# Substitutions in a nanobody against a DUF4326 domain-containing protein

The surface that this nanobody covered on its target, a DUF4326 domain-containing protein, consisted mostly of loops. It combined hydrophobic side chains, positively charged residues and exposed backbone available for hydrogen bonding.

Target sequence, possibly one domain of the protein: MCKVYNLKTDNIPPSAVYCGRGSRFGNPFKIGVDGTRKQVIERFKNEILPTLDVSELKGKDLVCFCKPLPCHCDAILEKANTPTLEI

Starting nanobody: QVQLQESGGGLVQPGGSLRLSCAASGFTSYYSLDYWVRQAPEKGLEWVSVIFDKNGYTYYADSVKGRFTVSRDNAKNTLYLQMNSLKPEDAAQYYCAKFWEDKYGYEEEVRGQGTQVTVSS

Folding the sequences together gives this model.
Amino acid sequence: MCKVYNLKTDNIPPSAVYCGRGSRFGNPFKIGVDGTRKQVIERFKNEILPTLDVSELKGKDLVCFCKPLPCHCDAILEKANTPTLEI
Amino acid sequence: QVQLQESGGGLVQPGGSLRLSCAASGFTSYYSLDYWVRQAPEKGLEWVSVIFDKNGYTYYADSVKGRFTVSRDNAKNTLYLQMNSLKPEDAAQYYCAKFWEDKYGYEEEVRGQGTQVTVSS
Repeated sequence: MCKVYNLKTDNIPPSAVYCGRGSRFGNPFKIGVDGTRKQVIERFKNEILPTLDVSELKGKDLVCFCKPLPCHCDAILEKANTPTLEI
Repeated sequence: QVQLQESGGGLVQPGGSLRLSCAASGFTSYYSLDYWVRQAPEKGLEWVSVIFDKNGYTYYADSVKGRFTVSRDNAKNTLYLQMNSLKPEDAAQYYCAKFWEDKYGYEEEVRGQGTQVTVSS
């Protein structure tokens, strides 16, 4: 079972993949500037995530900055580990 | 206002070493994610490394693991990138960046102007 680890509070396994700010899996939208937390996550899901190849993240733990609050890594984990329809 | 100034770039031979510095100025009382990205000609920005100010936790891109080391000197408010065993593919403009949440929960980010690393014989 894959997890999203919080960089701020968790002991992070070395194999976990950093998906935070700066990386190609990071959310480029900023809370306050680009919207609320919910809005920037929705923008990421709609505008960025469809363009990302997350296949390398299948079965991997992820690291973000924001858990236990909702974050874009939740959507990444879901996409990477959910079977695509027909394809 | 937080401003970042990179230094330490230059020309080095393959297998050589460089240490990049990123001095932060201005006031910050928040824990931050400090990171390095790089951009080679006709390429997008590539993330290199991150350090979290609060606990010193680090991550590296696979392409630099074992060769690069990110660190901070909190007394000098300076971020470093020690680059060893440099390869031609490491040649790029290197930028440091700082990301934090302010007291209102707004996310803030600044990036420096960059420093050039050239790897050639």

Numbering runs sequentially along each chain and follows no antibody scheme. Every structure, gain, loss and unchanged result described here was computed rather than measured.

In the starting model, the binder's first two recognition loops, CDR1 and CDR2, joined framework residue Trp47 in covering a patch around target Leu7, Ile12, Tyr18 and Gly22. CDR3 met target Arg21 and the loop from Lys30 to Gly32. Each candidate was built from the best design so far, the incumbent, and compared with it.

## Tyr57 to Lys, Phe99 to Ile and Tyr106 to Phe

Carrying these substitutions, the binder was predicted to bind far worse than the incumbent. Binder Tyr57 had rested against target Leu7 and Ile12, Phe99 against target Arg21 and Phe65, and Tyr106 against target Gly32. The candidate had no reliable binding arrangement, and no single change could be blamed.

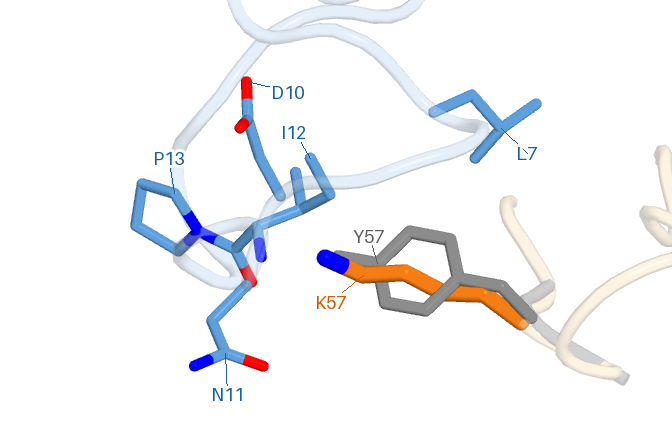
Tyr57 to Lys is overlaid on the earlier pose near target Leu7 and Ile12, with the old side chain gray, the new one orange and target residues blue. Here and below, any dashes link polar atoms that lie close in one sampled model; the text follows the consensus of the predictions, so the two can differ.

## Glu107 to Asp

Following Glu107 to Asp, the complex was predicted to be about equally stable, so the incumbent stayed. Both acids formed a salt bridge with target Arg21, touched Lys30 and Ile31, and hydrogen-bonded to the Ile31 backbone. The shorter side chain apparently reached well enough. A new hydrogen bond from binder Lys54 to the target's Lys8 backbone brought no evident advantage.

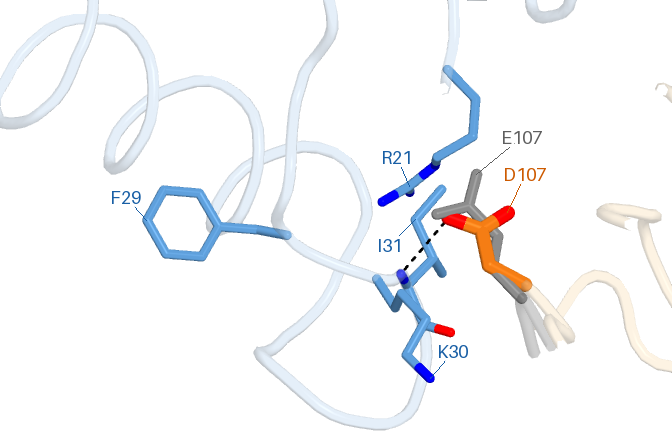
Glu107 to Asp is shown beside target Arg21, Lys30 and Ile31.

## Glu107 to Ala

Against the target, the Glu107 to Ala form was predicted to perform far worse than the incumbent, and it could not be placed with confidence. Alanine lacks the carboxylate that paired with target Arg21. Since aspartate had been tolerated, the acidic group probably mattered more than its exact reach.

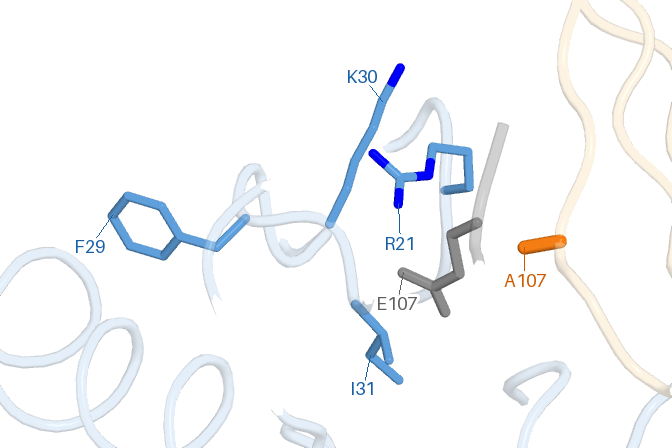
Glu107 to Ala is shown with target Arg21 and Phe29 through Ile31.

## Leu33 to Val, Tyr59 to Phe and Phe99 to Ile

This candidate was predicted to associate far less readily than the incumbent. Binder Leu33 and Phe99 had both touched target Phe65, while binder Tyr59 lay against target Ile12, Tyr18 and Val63. Smaller side chains may have loosened the packing, but no dependable structure emerged to show this.

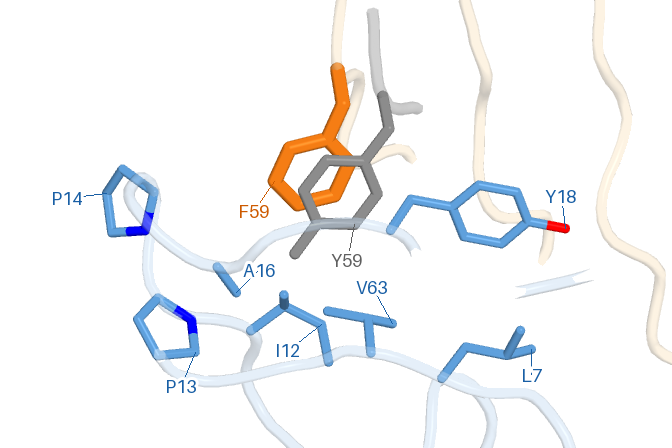
Tyr59 to Phe is shown among target Ile12, Tyr18 and Val63.

## Tyr59 to Met

Tyr59 to Met was predicted to enhance affinity, and this candidate became the incumbent. Tyrosine had touched target Ile12, Tyr18 and Val63, whereas methionine kept only Tyr18. A flexible, nonpolar chain may have suited this patch better than a rigid ring, although the contacts alone did not explain the gain.

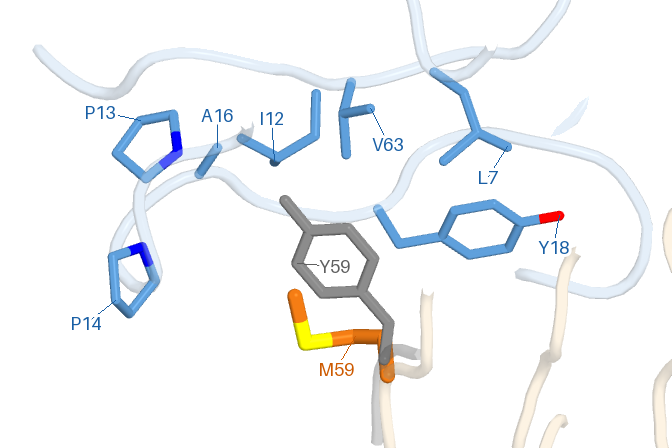
Tyr59 to Met is shown near target Ile12, Tyr18 and Val63.

## Tyr35 to Glu, Phe99 to Tyr and Tyr106 to His

Under these substitutions, the interface was expected to become far weaker. Binder Tyr35 and Phe99 had both lain against target Arg21, and binder Tyr106 against target Gly32. Disturbing the aromatic surroundings of that arginine was one possible cause, but the candidate's placement was too uncertain to tell.

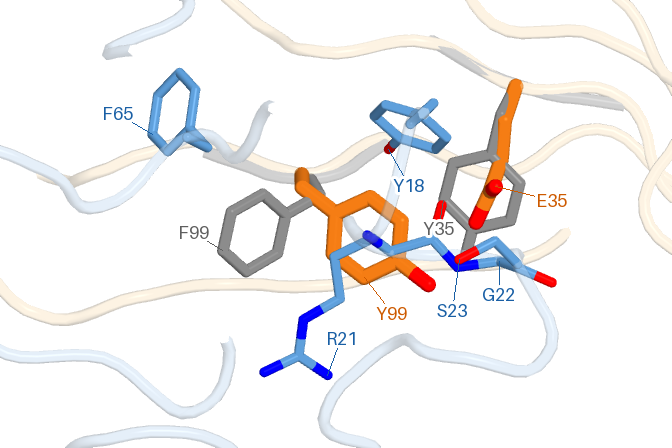
Phe99 to Tyr and Tyr35 to Glu are overlaid on the earlier pose near target Arg21, Gly22 and Phe65.

## Tyr35 to Trp, Val50 to Trp and Asn55 to Glu

With these substitutions, the binder was predicted to bind far worse than the incumbent and had no convincing pose. Binder Tyr35 had met target Arg21 and Gly22, Val50 had met target Tyr18, and Asn55 had hydrogen-bonded to the target's Leu7 backbone. The tryptophans may have crowded the interface, and glutamate lacks asparagine's hydrogen-bond donor.

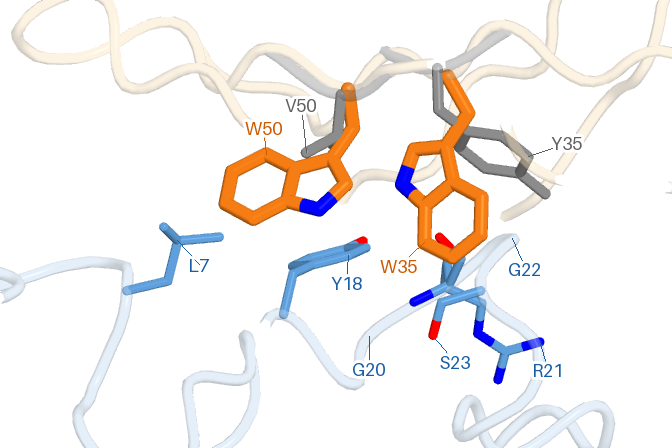
Val50 to Trp and Tyr35 to Trp are overlaid on the earlier pose near target Tyr18, Arg21 and Gly22.

## Phe99 to Asn, Gly105 to Asp and Glu109 to Tyr

After these substitutions, the complex was computed to be far less stable, with no trustworthy geometry. They removed the binder's ring beside target Arg21 and Phe65, enlarged a glycine that grazed target Ile31, and replaced an acid that formed a salt bridge with target Arg21 in the incumbent. Any of these could have contributed.

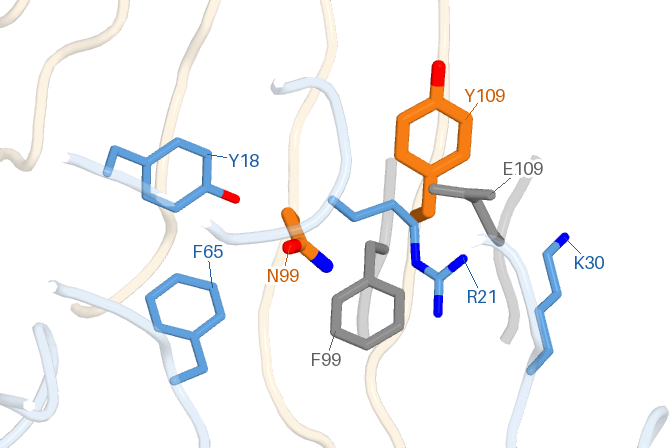
Phe99 to Asn and Glu109 to Tyr are shown around target Arg21 and Phe65.

## Val50 to Gln

The Val50 to Gln form performed far worse than the incumbent in the prediction. Valine had nestled against target Tyr18, while the glutamine candidate could not be positioned reliably. This lone change suggested that a longer, polar side chain fitted poorly beside that ring.

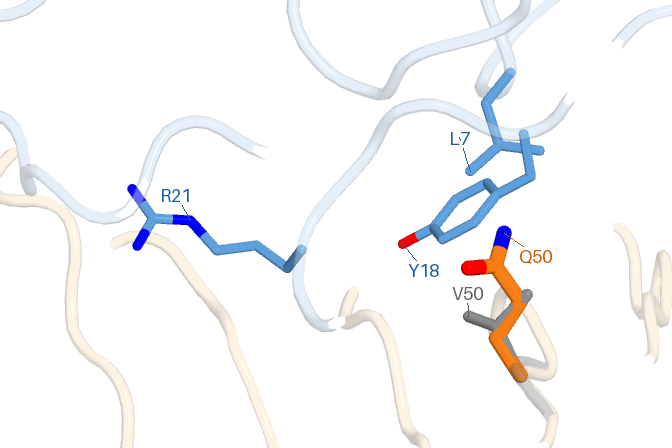
Val50 to Gln is overlaid on the earlier pose near target Leu7, Tyr18 and Arg21.

## Tyr57 to Arg

The Tyr57 to Arg candidate was predicted to associate far more readily, and it became the incumbent, retaining Met59. Tyrosine had leaned on target Leu7 and Ile12. Arginine still touched Leu7 and added hydrogen bonds to the target backbone at Leu7 and Asp10, a plausible source of the gain.

Packing also shifted elsewhere. Binder Met59 gained target Leu7 and Val63, and binder Val37 reached target Gly22. Binder Leu33 and Phe52 both lost target Leu7, and Phe52 also lost target Phe65.

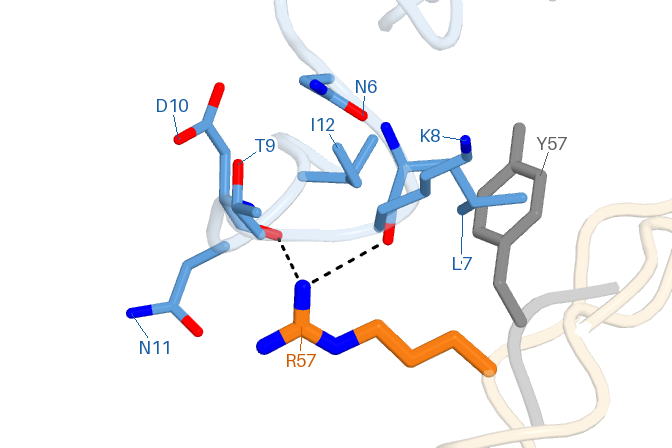
Tyr57 to Arg is shown along the target segment from Asn6 to Ile12.

## Phe52 to Ser

Phe52 to Ser was predicted to roughly preserve affinity and was not carried forward. Phenylalanine had touched target Lys8, whereas serine touched target Leu7. Binder Lys54 now met target Lys8, and binder Asn55 took over hydrogen bonding to the Leu7 backbone from binder Arg57, which gained target Asn11. These adjustments may have offset the missing ring.

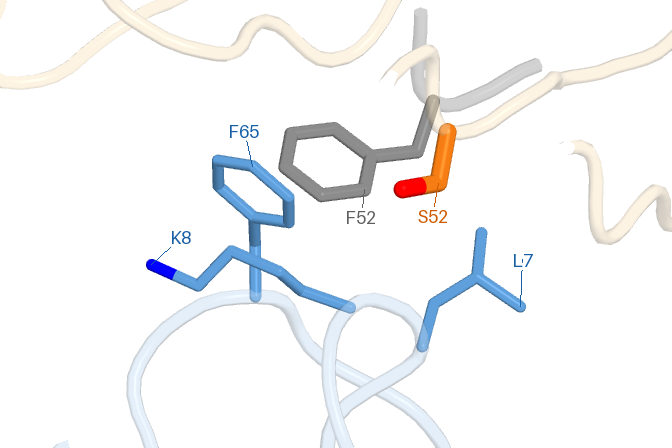
Phe52 to Ser is shown beside target Leu7, Lys8 and Phe65.

## Tyr35 to Glu

Under Tyr35 to Glu alone, the modelled interface became far weaker. Tyrosine had covered target Arg21 and Gly22, but glutamate instead touched and hydrogen-bonded to target Tyr18, forming no salt bridge with the arginine. The new bond apparently could not replace the ring's packing. An acid placed near a positive charge need not pair with it.

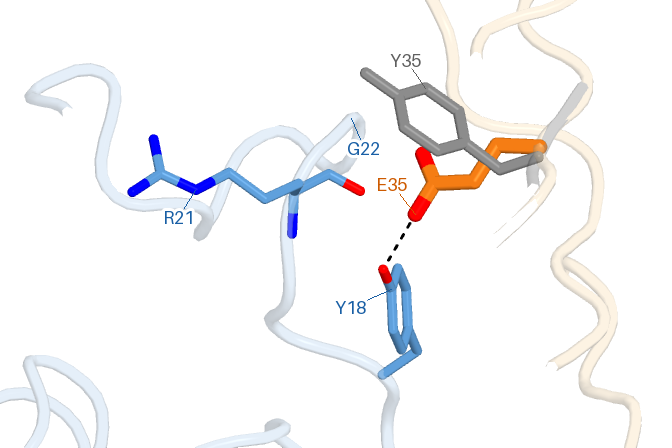
Tyr35 to Glu is shown with target Tyr18, Arg21 and Gly22.

## Arg57 to Ser, Tyr106 to Asn and Glu107 to Arg

Carrying these substitutions, the binder was expected to bind far worse than the incumbent, and its pose was unresolved. Reversing the charge at binder position 107 could have repelled target Arg21. The changes also put at risk Arg57's hydrogen bonds to the target backbone and Tyr106's contact with target Gly32, so the causes could not be separated.

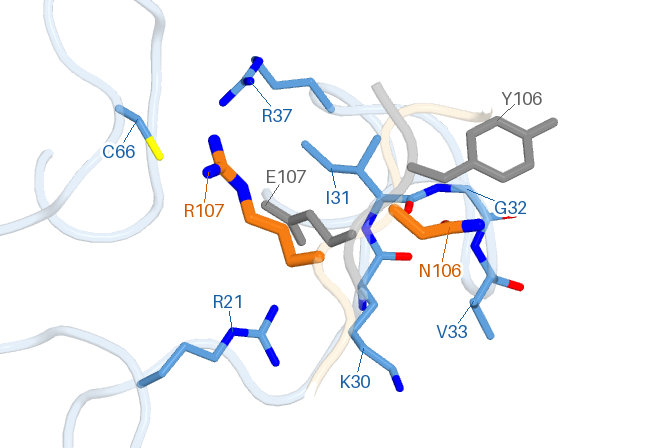
Glu107 to Arg and Tyr106 to Asn are overlaid on the earlier pose near target Arg21, Ile31 and Gly32.

## Met59 to Tyr

Following Met59 to Tyr, the complex was predicted to be far less stable. The restored tyrosine kept methionine's contacts with target Leu7, Tyr18 and Val63 and added Ile12, while binder Phe52 and Arg57 also gained packing. The contacts did not explain the loss, but it agreed with the earlier preference for methionine: touching more of the target need not mean fitting it better.

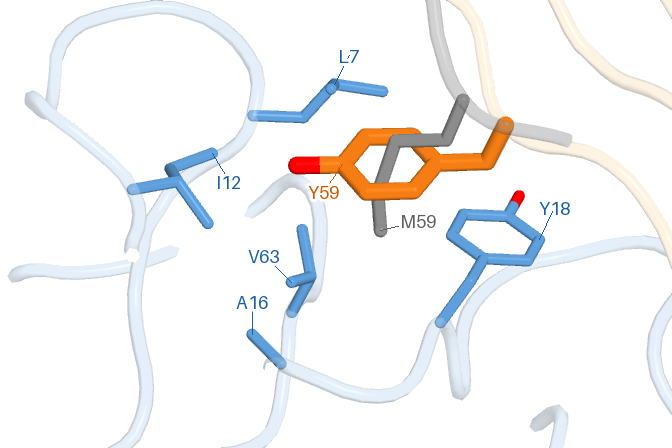
Met59 to Tyr is shown among target Leu7, Ile12, Tyr18 and Val63.

## Glu107 to Asp, alongside Arg57 and Met59

Against the target, this Glu107 to Asp form was predicted to perform on a par with the incumbent, which remained in place. Aspartate again preserved the salt bridge to target Arg21 and the contacts with Lys30 and Ile31, suggesting that either acid would serve.

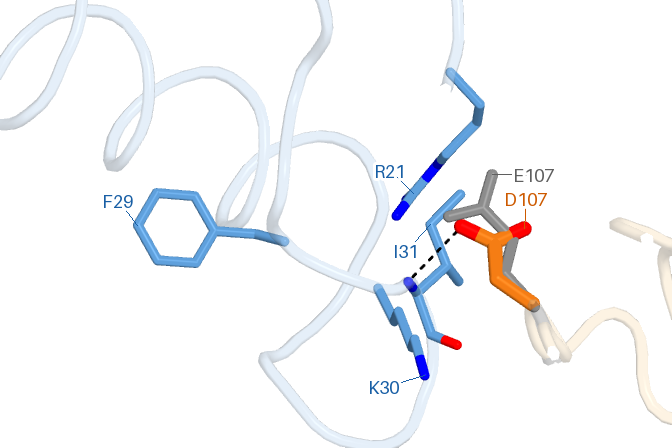
Glu107 to Asp is shown facing target Arg21, Lys30 and Ile31.

## Leu33 to Ile, Arg57 to Asn and Glu107 to Asp

This candidate was predicted to associate more readily, and it became the incumbent with all three substitutions. Binder Ile33 kept target Phe65 and added Lys8. Binder Asn57 reproduced arginine's hydrogen bonds to the target backbone at Leu7 and Asp10, suggesting that a positive charge was unnecessary there, and Asp107 kept glutamate's contacts.

Elsewhere, binder Phe52 regained target Leu7, Asn55 bonded to that residue's backbone, and binder Phe99 gained contact with target Phe65. Asp107 alone had been neutral, and the improvement could not be assigned to any one substitution.

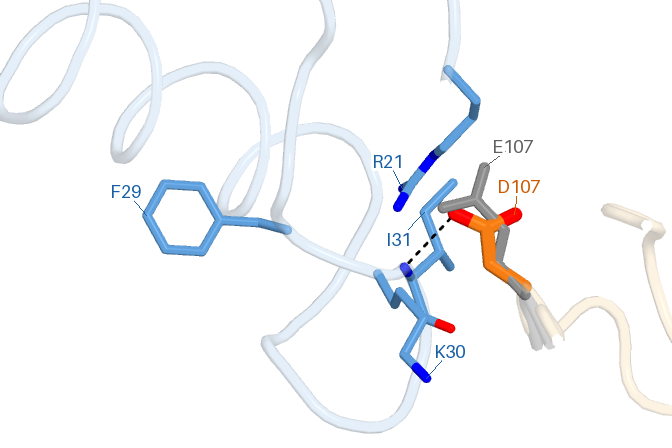
Glu107 to Asp is shown in this candidate with target Arg21 and Phe29 through Ile31.

## Tyr106 to His

Tyr106 to His was computed to leave affinity about the same and was not kept. Both rings rested against target Gly32. Glycine leaves the backbone exposed, and either flat side chain seemed able to cover it.

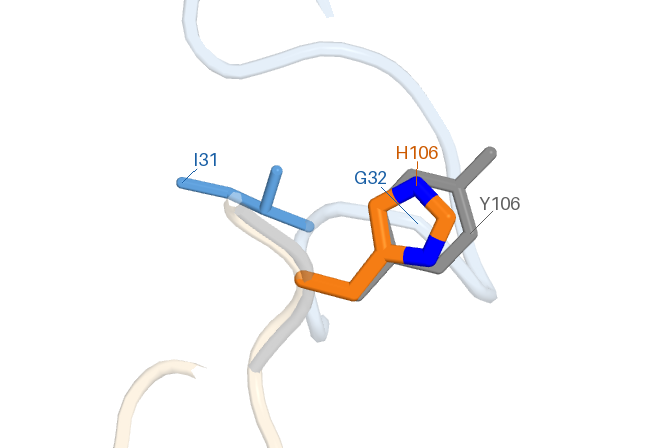
Tyr106 to His is shown beside target Ile31 and Gly32.

## Tyr35 to Phe, Val50 to Leu and Asn57 to Asp

Under these substitutions, the interface was predicted to become far weaker, with no credible pose. The binder lost a hydroxyl near target Arg21 and Gly22, gained bulk beside target Leu7 and Tyr18, and lost a hydrogen-bond donor facing the target backbone at Leu7 and Asp10. Each was a plausible cost, but none was tested alone.

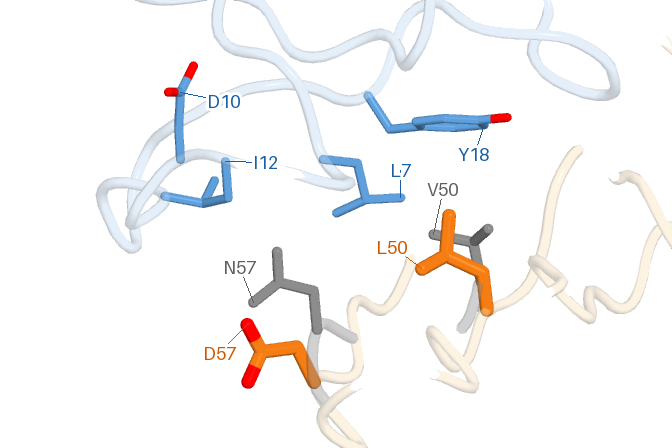
Val50 to Leu and Asn57 to Asp are shown near target Leu7, Asp10 and Tyr18.

## The final design: Leu33 to Ile, Tyr57 to Asn, Tyr59 to Met and Glu107 to Asp

The best design overall carried these four substitutions. It was predicted to bind far better than the starting nanobody, and its interface was modelled with confidence.

Final sequence: QVQLQESGGGLVQPGGSLRLSCAASGFTSYYSIDYWVRQAPEKGLEWVSVIFDKNGNTMYADSVKGRFTVSRDNAKNTLYLQMNSLKPEDAAQYYCAKFWEDKYGYDEEVRGQGTQVTVSS

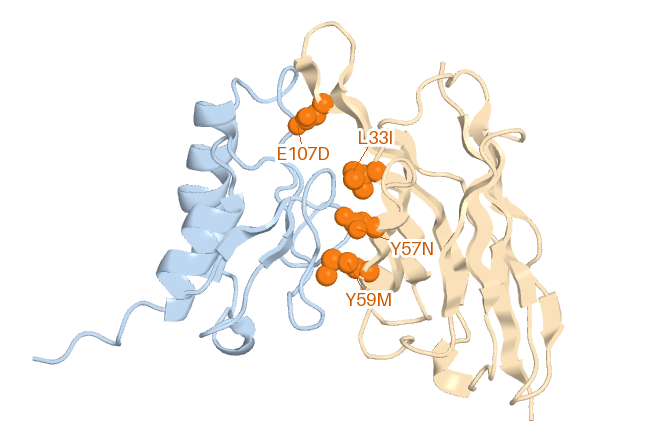
The whole final complex is shown with the target pale blue, the binder pale orange and the side chains that differ from the start as orange spheres.

Around target Arg21, the predictions favored an acid at binder position 107, either Glu or Asp, and tyrosine at position 35. Binder Phe99 and Glu109 also met that arginine, although they were changed only in combinations. Beside target Tyr18, compact Val50 and flexible Met59 were preferred on the binder, next to its untested Trp47. At binder position 57, the better designs had Arg or Asn, both able to donate hydrogen bonds to the target backbone at Leu7 and Asp10.

Binder positions 52 and 106 were more forgiving, accepting serine and histidine respectively. The predictions argued most clearly against alanine at 107, glutamate at 35, glutamine at 50 and tyrosine at 59. With less certainty, because other substitutions came along, they also disfavored replacing Phe99, adding bulk at 35 or 50, placing an acid at 57 and putting a positive charge at 107.